Substitutions in a minibinder against a Streptomyces DUF4429 domain-containing protein

The target was a DUF4429 domain-containing protein from Streptomyces.

Target sequence: MDIQVKGVLGTISYDGEWVTITKAPVGPKPAPVRIRAADITGTRFKAGSLLMHGYVQFVLPGSLAAGEKSGLTHGGRPPYEDPHSLSIPRKSNDAAEKLIAAVEQARS

Starting binder sequence: QEEELRIKKAMIADLRRIVRAYKRTRSRDRMVRALRRLRRKYDAEDDNDFKNDLEAILTSPRRDRLLIDVYNFVLSYFGEDAEEVLEDLRELLQ

This is the structural model for those sequences.
Amino acid sequence: MDIQVKGVLGTISYDGEWVTITKAPVGPKPAPVRIRAADITGTRFKAGSLLMHGYVQFVLPGSLAAGEKSGLTHGGRPPYEDPHSLSIPRKSNDAAEKLIAAVEQARS
Amino acid sequence: QEEELRIKKAMIADLRRIVRAYKRTRSRDRMVRALRRLRRKYDAEDDNDFKNDLEAILTSPRRDRLLIDVYNFVLSYFGEDAEEVLEDLRELLQ
Repeated sequence: MDIQVKGVLGTISYDGEWVTITKAPVGPKPAPVRIRAADITGTRFKAGSLLMHGYVQFVLPGSLAAGEKSGLTHGGRPPYEDPHSLSIPRKSNDAAEKLIAAVEQARS
Repeated sequence: QEEELRIKKAMIADLRRIVRAYKRTRSRDRMVRALRRLRRKYDAEDDNDFKNDLEAILTSPRRDRLLIDVYNFVLSYFGEDAEEVLEDLRELLQ
């Protein structure tokens, strides 16, 4: 039973153990990123609105979450190049919440 | 709501005008000034991430990264809703 979230030029899926982030940026496609739920130390979620997209971000050991570093070059949300995050439209909010809840349940 | 969609369209139109002006002038300073005006125009929108991320671009000493930083900013906040702006920026980035 997999949960899938469609985002900006990419998807996030969760199979009950692994989060897989697939992105298709301009240029060469990177390999999918796989994150074991047990290794995730935090999740960040901003709901997409009618005005602007939101995001989902997974925090790993030794990483900084968006908003933990305040400064002129890292103002607030993960950049598109961040391999552990994905920008999402408003219509993906419900799927993102379900995926995050399932990941957090698997960690408890 | 209808008002939020109108504001989004206006922001994207302004961004497109700014990028197209850069295509003509090739002036990073003029692009920075135009983006600063855009930030002020939409200052009433209560999104600190948007304003902080834009300010980071505008104050960066790395002017050689201006176009790629703007591209990633537009992509993150608007995605394919701003495809015309993204296409113009891709042409500039090759």

All structures described here, and all gains, losses and neutral effects, were estimated by computation rather than measured.

In step 1, Q1Y was predicted to leave the binder poorer than the starting design, which served as the first reference. Gln1, at the binder's N terminus, had only grazed target Leu50. The tyrosine variant could not be placed reliably on the target, a result that so marginal a contact did not explain.

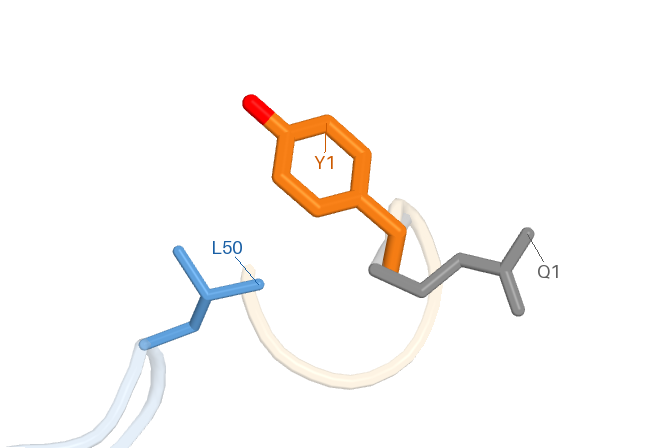
Q1Y beside target Leu50, with the old side chain in gray, the new one in orange and the target in blue. Throughout, dashed lines are the polar contacts of just the one model drawn; the text counts only contacts that most of the models share.

In step 2, F78D rendered the binder far less potent in predicted binding. Phe78, in binder helix 4, had hydrogen-bonded through its backbone to target His53, and the variant had no dependable bound arrangement. Aspartate offers the same backbone groups, so the cost probably came from exchanging an aromatic ring for a charge near target Leu51 and Met52.

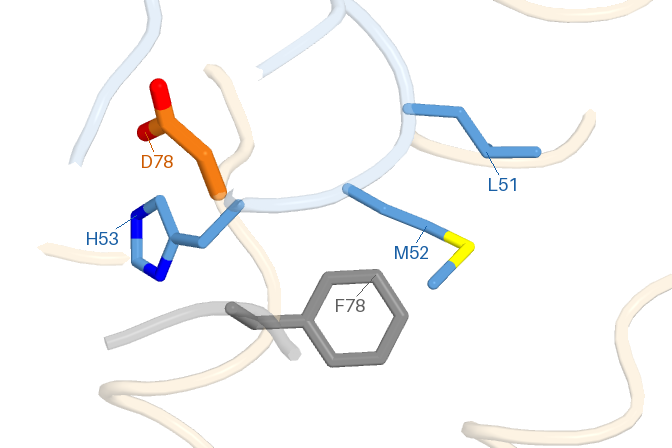
F78D with target Leu51, Met52 and His53.

In step 3, variant L75E gave a large loss of predicted affinity. Leu75 in helix 4 had rested against target Val8 and Leu9, whereas glutamate left the binding mode uncertain. These aliphatic loop residues presumably offered a carboxylate nothing in return for shedding its water.

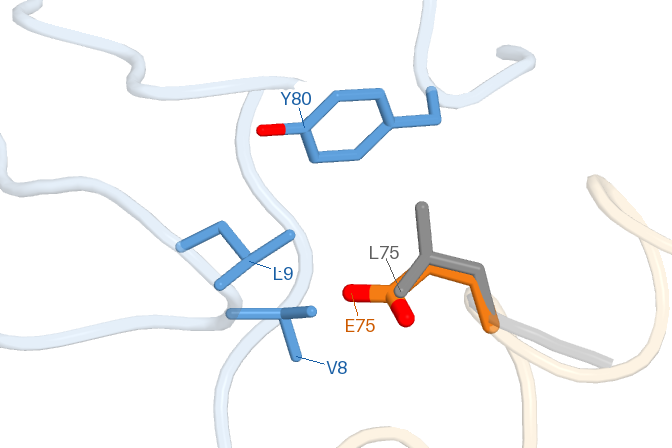
L75E, superimposed on the earlier design's pose, with target Val8, Leu9 and Tyr80.

In step 4, the Y77E variant was predicted to perform far worse than the reference. Binder Tyr77 had packed against target Met52 and Arg77 and formed a backbone-to-backbone hydrogen bond with His53. No reliable complex emerged with glutamate, suggesting that a possible charge pair with the arginine could not replace the ring's broad packing surface.

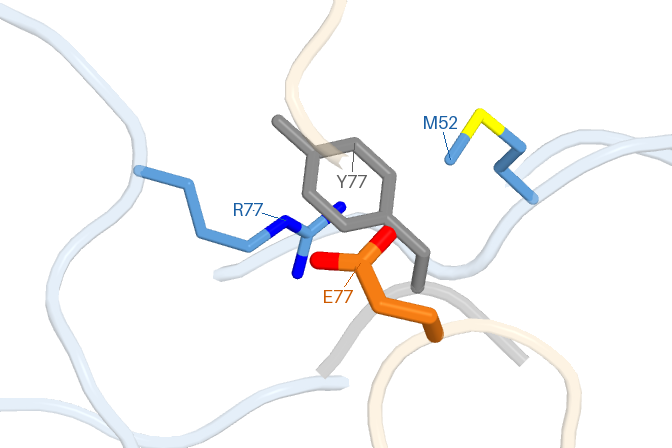
Y77E with target Met52 and Arg77.

For D49L, in step 5, predicted binding was down. Asp49 in binder helix 3 had formed a salt bridge with target Lys46 and lain against Gly76. Leucine gave no well-defined complex, plausibly because it removed an acidic group facing a basic part of the target.

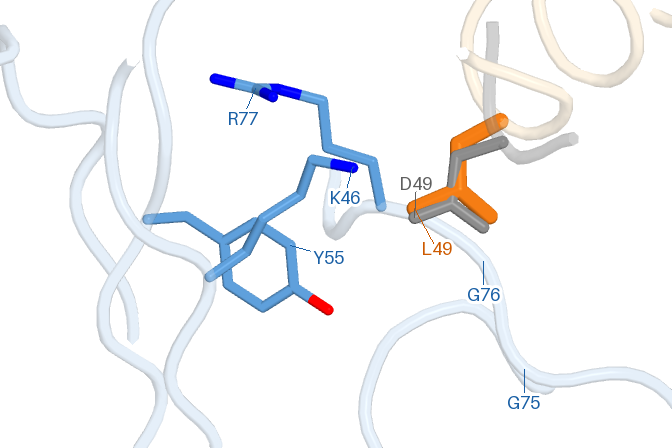
D49L with target Lys46, Tyr55, Gly75, Gly76 and Arg77.

Step 6 placed Q1S on the binder, and predicted affinity increased relative to the reference. Serine, like glutamine, scarcely reached target Leu50, so the local contacts did not explain the gain. Elsewhere, binder Asp53 acquired a hydrogen bond to the backbone of target Arg77, possibly through a small shift in docking. This variant became the reference.

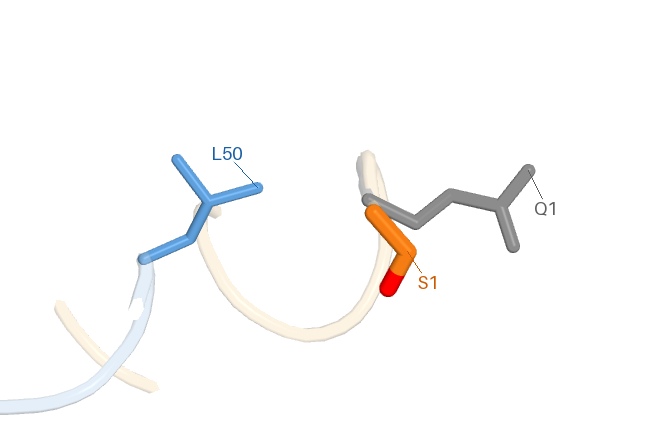
Q1S beside target Leu50.

In step 7, S76E was predicted to leave the binder much poorer than the new reference. The backbone of Ser76, in helix 4, had hydrogen-bonded to target Arg77 and Ser87, and the variant could not be positioned with confidence. Such a close backbone approach may have left too little room for a long, charged side chain.

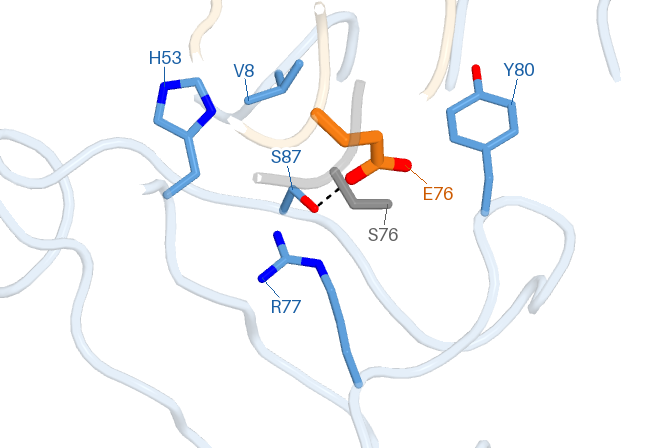
S76E with target Val8, His53, Arg77, Tyr80 and Ser87.

In step 8, D47F rendered the binder less potent in modelled binding. Asp47, in a binder loop, had formed a salt bridge with target Lys46 and touched Met52. Phenylalanine lay against Leu51 instead. Binder Phe78 gained contact with Met52, but binder Glu4 and Met11 lost their packing on Leu50 and Met52, respectively, and the Asp53 hydrogen bond disappeared. The new nonpolar contacts apparently did not repay these losses.

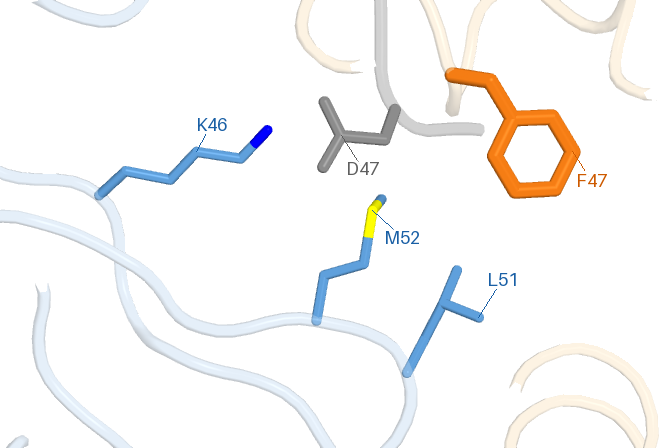
D47F with target Lys46, Leu51 and Met52.

In step 9, variant E4A gave a gain in predicted affinity. Glu4 in binder helix 1 had packed against target Leu50, whereas alanine only brushed Leu50 and Leu51. The benefit may therefore have come from removing a charge beside two leucines, or from alanine's strong preference for helices. E4A joined Q1S in the reference.

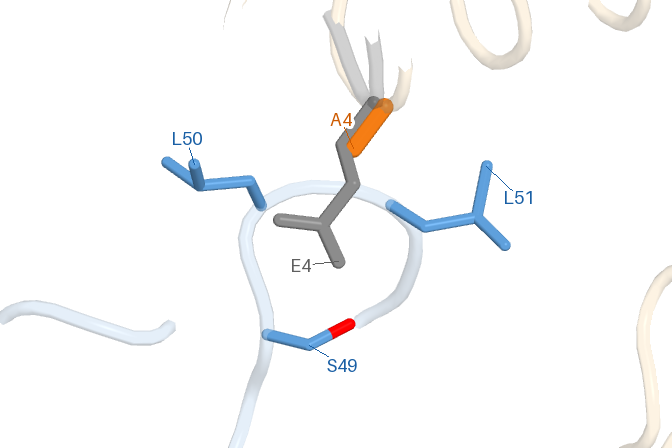
E4A with target Ser49, Leu50 and Leu51.

In step 10, the D53E variant was predicted to perform far worse than the reference. Asp53 in helix 3 had contacted target Gly76 and hydrogen-bonded to the backbone of Arg77. Glutamate preserved the charge yet yielded no trustworthy pose, which suggested that its extra methylene fitted poorly against this target loop.

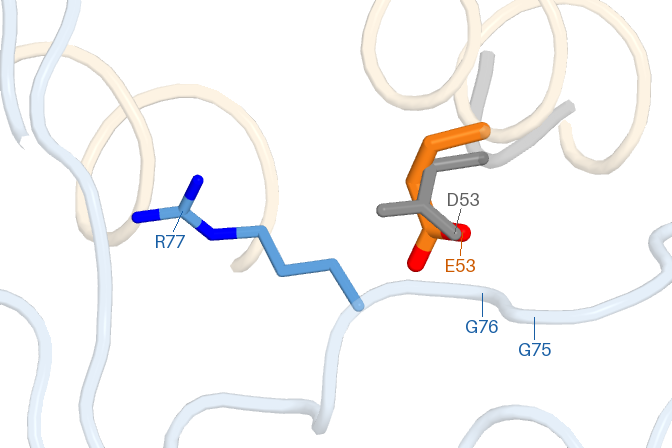
D53E with target Gly75, Gly76 and Arg77.

For F50L, in step 11, predicted binding was sharply down. Binder Phe50, in helix 3, had packed against target Met52, and with leucine the docking became uncertain. Aromatic rings pair favorably with methionine, and a smaller, branched side chain probably could not reproduce that fit.

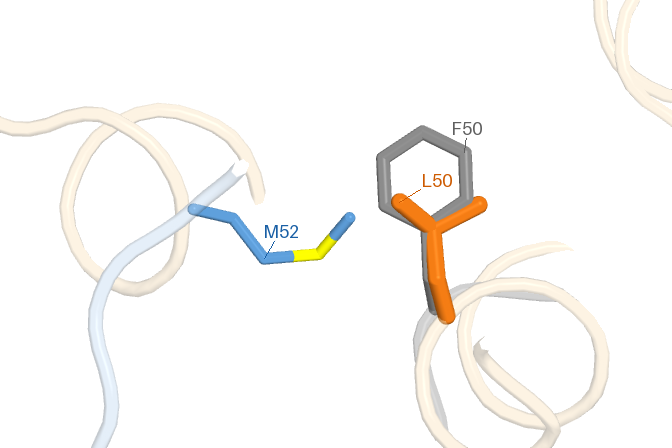
F50L beside target Met52.

Step 12 introduced I7Y, and predicted affinity decreased relative to the reference. Both isoleucine and tyrosine at this helix 1 position lay against target Leu51. The contacts alone did not explain the loss, although the larger, more polar ring may have matched the leucine less well.

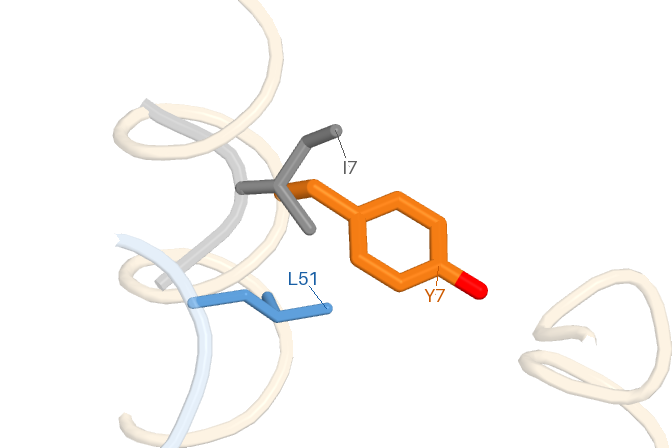
I7Y beside target Leu51.

In step 13, E45V was predicted to make a better binder than the reference. Valine kept the contact that Glu45, in a binder loop, had made with target Leu51. Binder Ala4 now settled against Leu50 and Leu51, while binder Asp49 lost its salt bridge to Lys46. A more nonpolar enclosure for Leu51 seemed to outweigh that loss, and E45V was carried forward with Q1S and E4A.

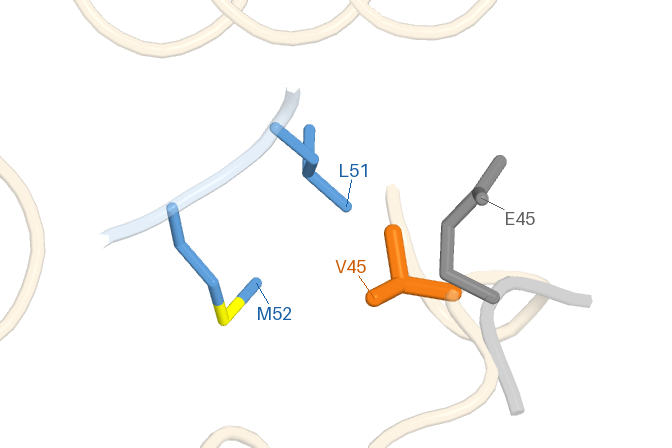
E45V with target Leu51 and Met52.

In step 14, S1V rendered the binder far less potent in predicted binding. Both residues made only glancing contact with target Leu50, leaving the large effect unexplained. Together with the tyrosine and glutamine results, it suggested a preference for a small, polar N-terminal residue, perhaps to cap helix 1.

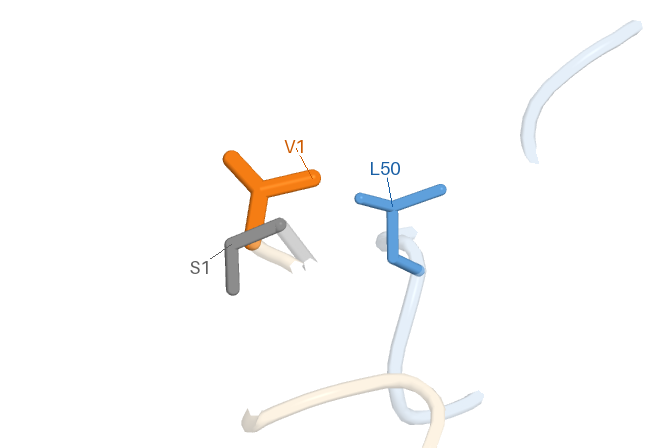
S1V beside target Leu50.

In step 15, variant L75S gave a loss of predicted affinity. Binder Leu75 had by then packed against target Val8, Leu9 and Tyr80, whereas serine merely skimmed these residues and His53. As with glutamate earlier, the likely cost was the removal of a hydrophobic side chain large enough to cover this patch.

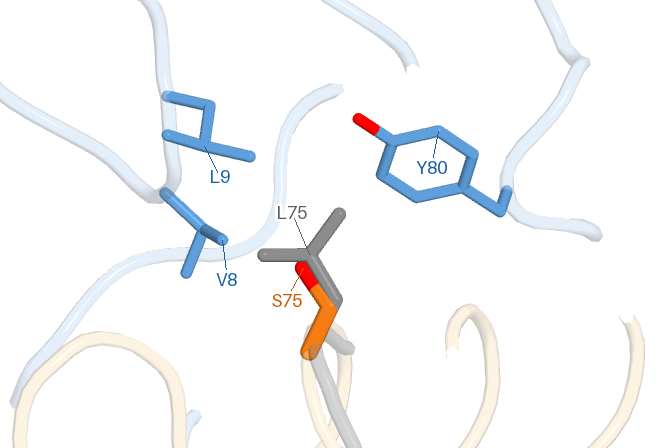
L75S with target Val8, Leu9 and Tyr80.

In step 16, the F50N variant was predicted to perform far worse than the reference. The binder ring that had met target Met52 was replaced by a small amide, and no credible complex was obtained. Since nonpolar leucine had also fared badly, the position appeared to depend on the size and shape of phenylalanine.

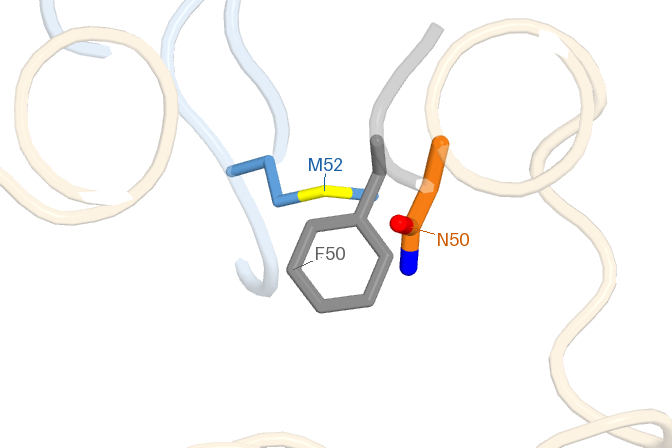
F50N beside target Met52.

For D49G, in step 17, predicted binding was down. Binder Asp49, though no longer paired with target Lys46, had still packed against Gly76 and Arg77. Glycine hardly reached target Gly75 and Gly76. Binder Asp53 recovered its hydrogen bond to the Arg77 backbone, by then absent from the reference, but lost packing and glycine's tendency to loosen helices probably counted for more.

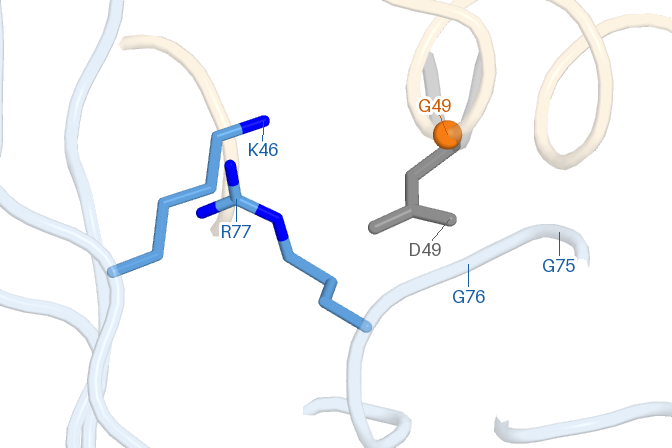
D49G with target Lys46, Gly75, Gly76 and Arg77.

Step 18 introduced D49E, and predicted affinity roughly matched the reference. Glutamate retained the contacts with target Gly76 and Arg77, added salt bridges to Arg44 and Lys46, and both packed against and hydrogen-bonded to Tyr55. The cost of desolvating and ordering a longer side chain may have offset these additions. The reference kept Asp49.

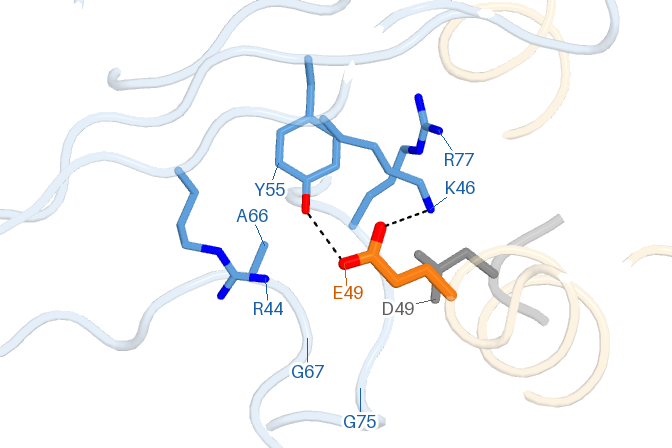
D49E with target residues including Arg44, Lys46, Tyr55 and Arg77.

The best design overall was Q1S+E4A+E45V, which was predicted to bind far better than the starting design and had a confidently modelled interface.

Final binder sequence: SEEALRIKKAMIADLRRIVRAYKRTRSRDRMVRALRRLRRKYDAVDDNDFKNDLEAILTSPRRDRLLIDVYNFVLSYFGEDAEEVLEDLRELLQ

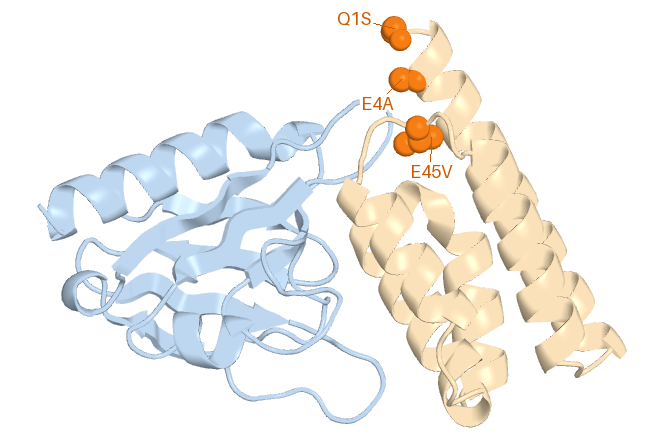
The whole final complex, with the target in pale blue, the binder in pale orange and the side chains that differ from the start as orange spheres.

Taken together, the predictions favored a largely nonpolar surface around target Leu50, Leu51 and Met52. Binder Ala4, Leu5, Ile7, Met11 and Val45 covered the leucines, along with Lys8, which also hydrogen-bonded to the Leu50 backbone. Compact nonpolar residues were preferred to glutamate at binder positions 4 and 45, and isoleucine to tyrosine at 7. Target Met52 was best served by the aromatic rings of binder Phe50 and Tyr77. In helix 4, the predictions favored leucine at 75 against target Val8, Leu9 and Tyr80, followed by Ser76, Tyr77 and Phe78, whose backbones bonded to target Arg77, Ser87 and His53.

Acidic side chains were favored near target Lys46 and the Gly76–Arg77 loop, with aspartate at binder positions 47 and 53 and either aspartate or glutamate at 49. Serine was the best residue tried at position 1. The predictions argued against acidic residues at binder positions 75 to 78, losing the ring at 50, removing the charge at 47 or 49, lengthening Asp53, and placing valine or tyrosine at the N terminus.